Biochemist: The target is a ubiquitin-like domain-containing protein from Bacteroidota: MADYNETSVINVIIRLMPGGDELDVELPLYSTGKEIIEELLNSDLVPRNDPQGNPYTYKLVSKDSGMEIVPEKSLHSLGVKAGNTLLMMPELVAGA

The starting binder is an antibody Fv: VH: EVQLQQSGAELVKPGASVKLSCTASGFSLSIGFIHWVKQRPEQGLEWIGRIFMREGVAKYDPKFQGKATITADTSSNSAYLQLSSLTSEDTAVYYCSRYEIIIGLRYWGQGTLVTVSA VL: DIQMTQSPSSLSASLGGKVTITCKASQDINKYLAWYQHKPGKGPRLLIHYASILQPGIPSRFSGSGSGRDYSFSISNLEPEDIATYYCLQSRSGFTFGGGTKLEIK

How does it sit?

Structural biologist: All structures and binding effects here are computed rather than measured. Numbering runs sequentially along each chain, and binder residues carry VH or VL.

In CDR-H3, VH I101, I102 and I103 cover a largely hydrophobic target patch spanning strand residues L23, V25 and L27, helix residues E39 and S43, and loop residue L45. VH F33 and F52 meet target P28. Around them, VH R50, R54 and R98 form salt bridges with target E26, E35 and E39, respectively, and VL R92 pairs with target D24.

Biochemist: Is binding worse or better with VL Y32H?

Structural biologist: Better, by prediction. This CDR-L1 histidine keeps tyrosine's hydrogen bond to the target D24 backbone and adds packing against target L23. VL N30 gains a hydrogen bond to the target E22 backbone, though VH I101 loses one to target E39. The smaller ring may fit the strand more closely. This variant becomes the template, the design on which further mutations are made.

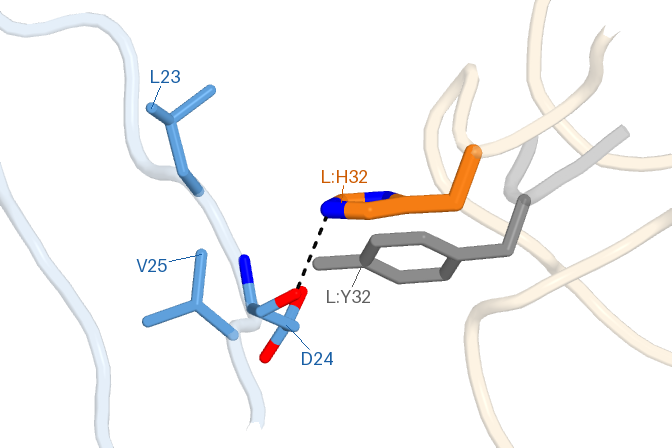
VL Y32H beside target L23, D24 and V25, with the old side chain gray, the new one orange and target residues blue. Dashes in these pictures mark polar contacts in a single prediction; a bond that most other predictions lack is treated as absent in the text.

Biochemist: Imagine the template with only VH I102L changed. How would its affinity compare?

Structural biologist: Predicted affinity is far lower. Isoleucine nestles among target L23, V25, L40 and S43, whereas the leucine variant cannot be placed reliably. Both are hydrophobic, so branching may matter.

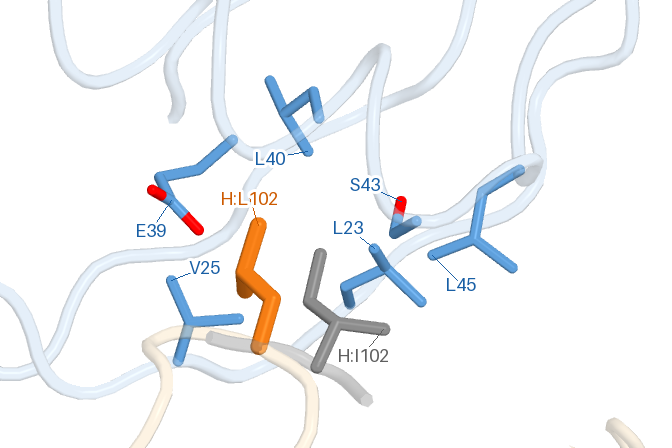
VH I102L among target L23, V25, L40 and S43.

Biochemist: Up, down or flat: binding after VH I102Q?

Structural biologist: Sharply down in the prediction, with no dependable binding arrangement. A polar amide probably suits the target's L23, V25 and L40 poorly, since burying it costs hydrogen bonds to water.

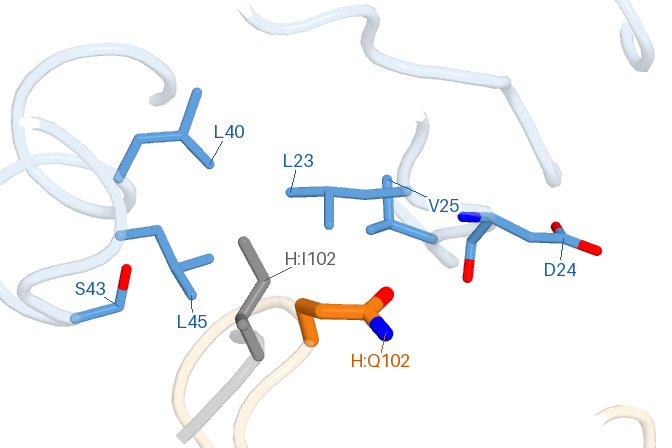
VH I102Q among target L23, V25, L40 and L45.

Biochemist: Would you class VH E55D as enhancing, neutral or detrimental?

Structural biologist: Enhancing, as modelled. In CDR-H2, glutamate rests against target Y30, while aspartate hydrogen-bonds to both the side chain and backbone of target S8. The shorter reach seems to position the carboxylate well for that loop. The mutation joins the template.

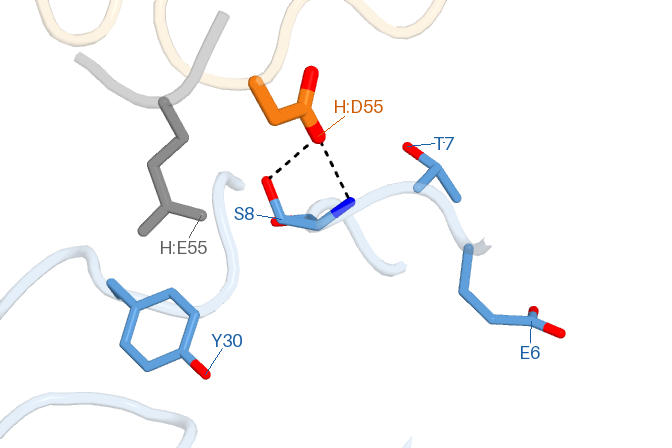
VH E55D with target E6, T7, S8 and Y30.

Biochemist: What would you expect VL H32Y with VL F95L to do to binding, if anything?

Structural biologist: Probably nothing; the prediction is about level, so the template stays. Tyrosine retains the bond to the target D24 backbone but loses histidine's packing, and neither residue at VL 95 steadily touches the target. Meanwhile, VH I101 takes over target L40 from VH I102 and regains its bond to target E39. These changes may offset each other, but the two mutations' effects cannot be separated.

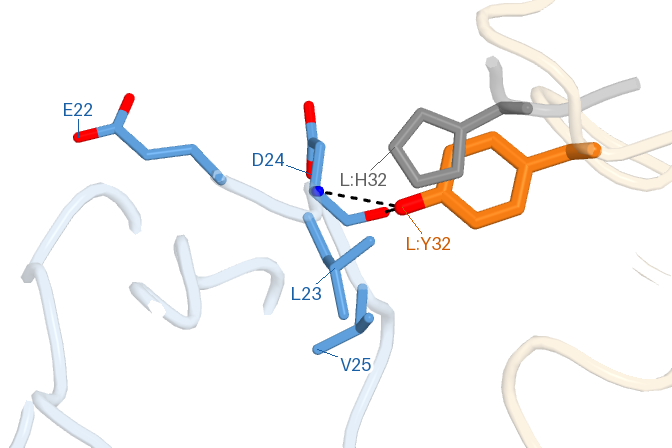
VL H32Y beside target E22, L23, D24 and V25.

Biochemist: On the current template, does VH I102L do anything to binding?

Structural biologist: Yes, it weakens predicted binding. Here leucine reaches target L23, V25 and L40 but misses S43, which isoleucine touches. That again suggests shape matters, and isoleucine stays.

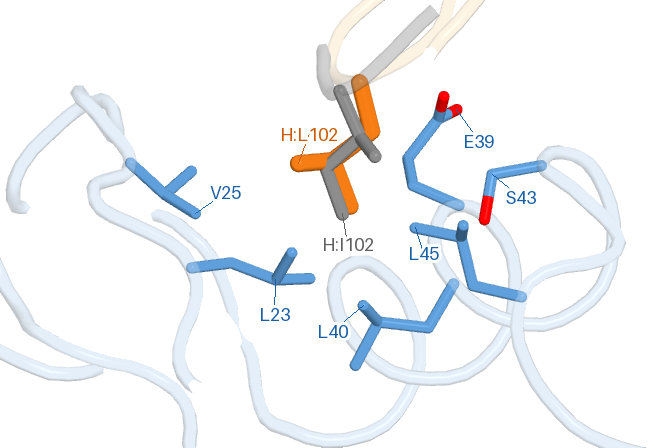
VH I102L with target L23, V25, L40 and S43.

Biochemist: Is binding worse or better with VH I31K?

Structural biologist: It is predicted to be better, and the template takes the lysine. The CDR-H1 isoleucine only grazes target P28 and E35, and lysine has no stable contact, so local contacts don't explain the gain. Positive charge may suit this acidic target. Elsewhere, VH F33 picks up target E26 and VL H49 picks up target L45, while VH I101 leaves target L27.

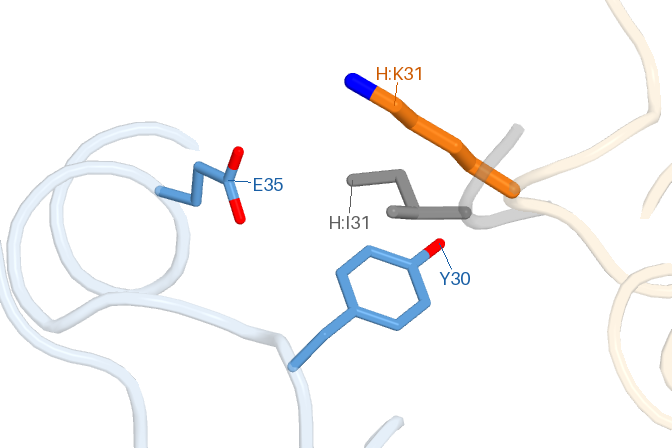
VH I31K near target Y30 and E35.

Biochemist: Imagine the template with VH I102S and I103N. How would affinity compare?

Structural biologist: It is computed to be far lower. In the template, VH I102 lies against target E39 and L40, and VH I103 against target S43. With both polar, no convincing complex emerges. Lost hydrophobic surface is a plausible cause, though neither mutation can be blamed alone.

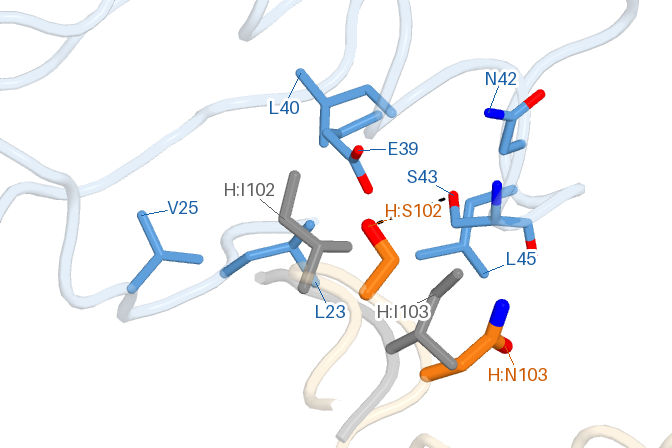
VH I102S and I103N near target L23, V25, E39, L40 and S43.

Biochemist: Up, down or flat after VH F52H?

Structural biologist: Predicted binding goes far down. The CDR-H2 phenylalanine spans target S8, V9 and P28, while histidine keeps only P28. The salt bridge from VH K59 to target E26 also disappears. Despite some new CDR-H3 contacts, the smaller, more polar ring appears a poor substitute.

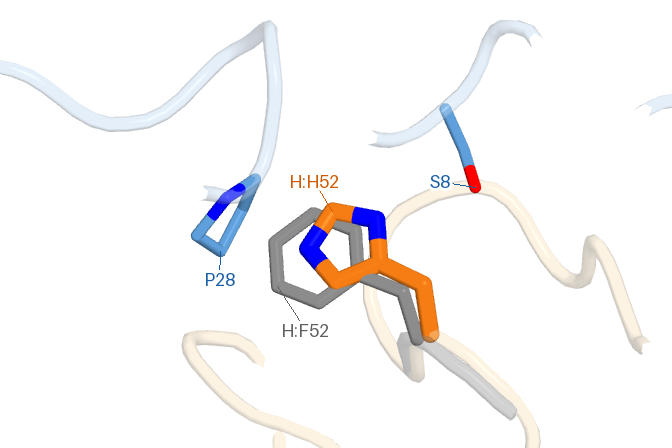
VH F52H near target S8 and P28, with the template laid onto the variant's pose.

Biochemist: How would you classify VH R54G with VH I101L: enhancing, neutral or detrimental?

Structural biologist: Enhancing, in the prediction, and both enter the template. Glycine gives up arginine's contact with target Y30. At VH 101, isoleucine touches target P28, whereas leucine reaches target V25, L27, E39 and L40. VH I102 regains target L23, V25 and S43, and VH E100 no longer sits near the like-charged target E39. Fuller packing and less repulsion could explain the gain, but the credit belongs to the pair.

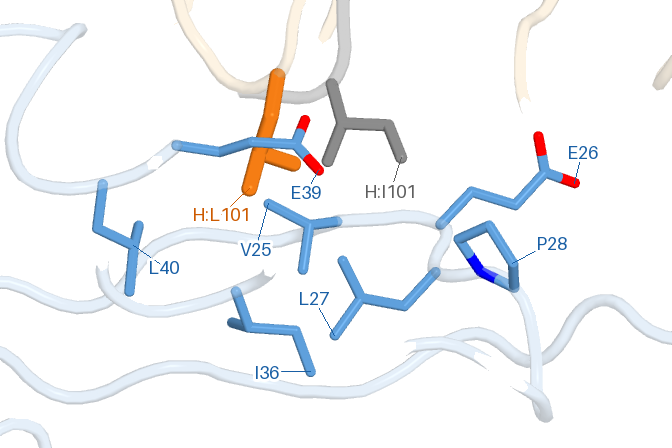
VH I101L among target V25, L27, P28, E39 and L40.

Biochemist: What would you expect from VH R50H with VL H49T?

Structural biologist: Probably much weaker binding, with no trustworthy placement predicted. VH R50 forms a salt bridge with target E26, and the framework residue VL H49 hydrogen-bonds to the target S43 backbone. The shorter replacements may reach neither partner, and histidine is mostly uncharged, but their separate costs are unknown.

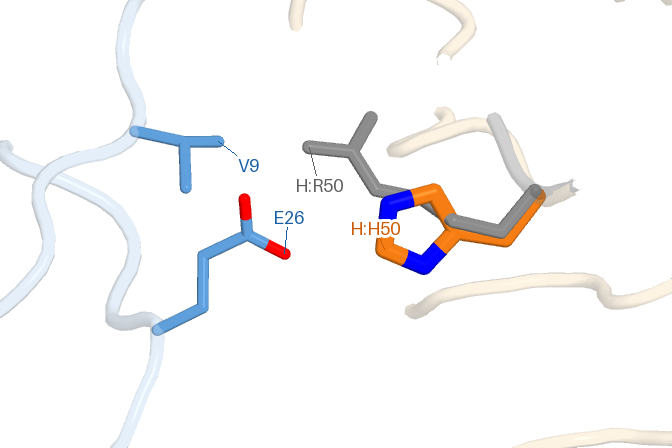
VH R50H near target V9 and E26, with the variant laid onto the template's pose.

Biochemist: Does VL Y50L do anything to binding at all?

Structural biologist: Yes, it greatly weakens modelled binding. Both residues at this CDR-L2 position touch target L23 and L45, so the contacts hardly explain such a drop. VL I53 loses target D44, and target L40 passes from VH L101 to VH I102. Perhaps the broad ring supports the surrounding packing.

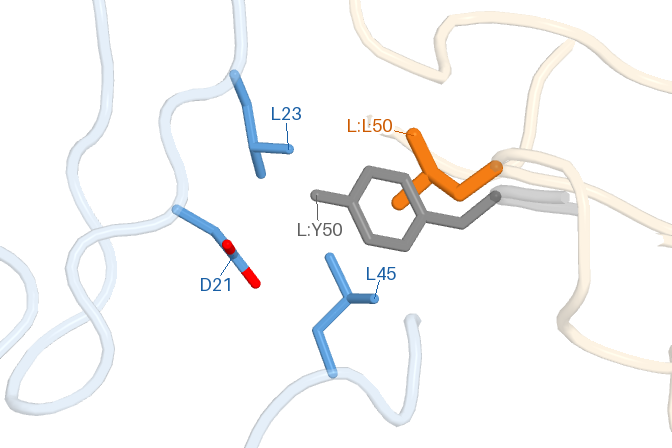
VL Y50L beside target D21, L23 and L45.

Biochemist: Is binding worse or better with VL H49W and R92Y together?

Structural biologist: Far worse, by prediction, and the binder sits differently. VL 49 trades its bond to the target S43 backbone for contact with target P28. VL 92 loses its salt bridge to target D24 and merely brushes target N42. Added bulk, lost charge or both could be responsible.

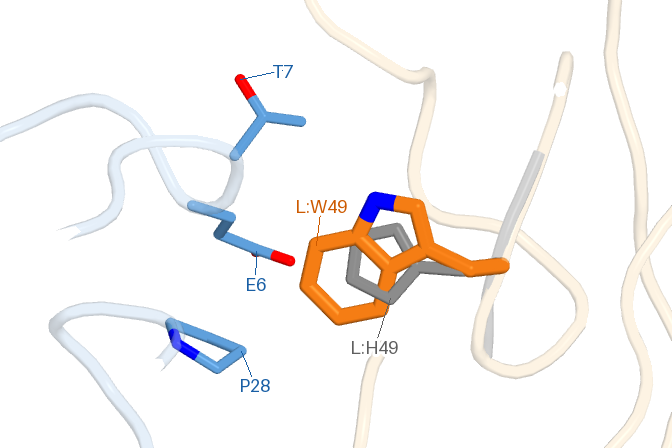
VL H49W near target E6, T7 and P28, with the template laid onto the variant's pose.

Biochemist: Imagine a variant differing only by VH D55G and VL Y50A. How would its affinity compare?

Structural biologist: Expected affinity is far lower, again with a different placement. Glycine loses aspartate's hydrogen bonds to target T7 and S8. Alanine loses tyrosine's contacts with target L23 and L45, just skimming target Y30. The pair may remove two anchors at once.

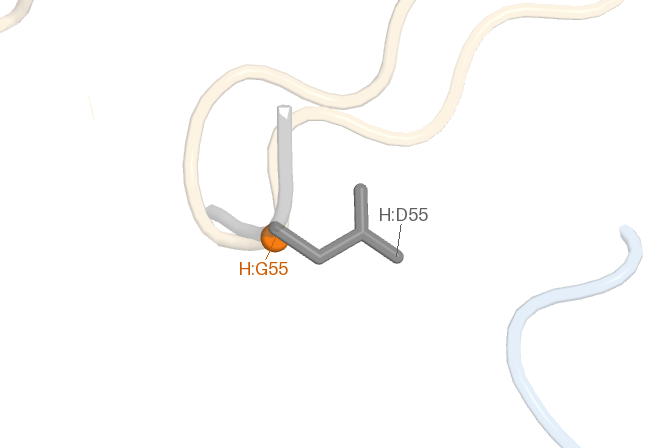
VH D55G, with the template laid onto the variant's pose and no target residue close enough to draw.

Biochemist: Up, down or flat after VH V57I?

Structural biologist: Flat, as computed, so valine stays. It touches target T7, and isoleucine extends that to target N5 and E6. Extra hydrocarbon against this polar stretch apparently adds little.

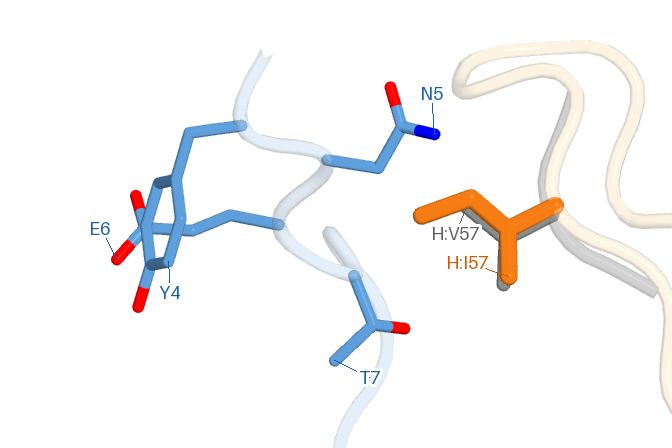
VH V57I beside target Y4, N5, E6 and T7.

Biochemist: Which design comes out best overall?

Structural biologist: The template carrying VH I31K, R54G, E55D and I101L with VL Y32H: VH: EVQLQQSGAELVKPGASVKLSCTASGFSLSKGFIHWVKQRPEQGLEWIGRIFMGDGVAKYDPKFQGKATITADTSSNSAYLQLSSLTSEDTAVYYCSRYELIIGLRYWGQGTLVTVSA VL: DIQMTQSPSSLSASLGGKVTITCKASQDINKHLAWYQHKPGKGPRLLIHYASILQPGIPSRFSGSGSGRDYSFSISNLEPEDIATYYCLQSRSGFTFGGGTKLEIK

It is predicted to bind far better than the start, with a confidently modelled interface in which VH K31 now forms a salt bridge with target E35.

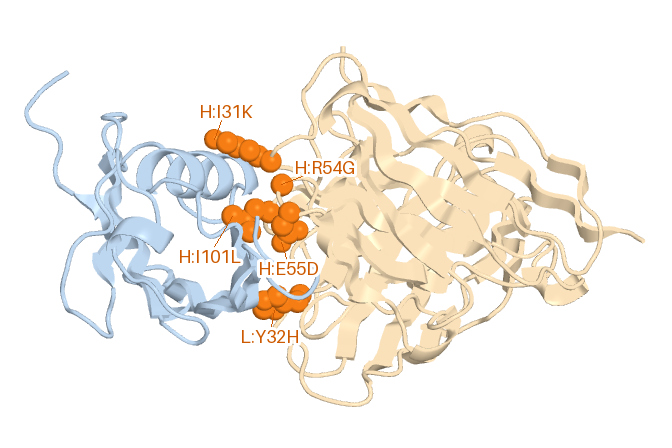
The final complex, with the target pale blue, the binder pale orange and side chains that differ from the start as orange spheres.

Biochemist: What does this target want from a binder?

Structural biologist: The predictions favor a carefully shaped hydrophobic center against the target's strand and helix: leucine at VH 101 and isoleucine at VH 102 and 103, with the clearest evidence at 102. They favor large aromatic rings on either side, VH F52 at target V9 and P28, and VL Y50 at target L23 and L45.

Around that center, the favored design offers hydrogen bonds from VH D55, VL H32 and VL H49, and positive charges from VH K31, VH R50 and VL R92 toward target E35, E26 and D24. Support for VH R50, VL H49 and VL R92 comes only from paired mutations. The predictions argue against polar or differently branched residues at VH 102, shrinking the flanking rings, and stripping away the surrounding polar anchors.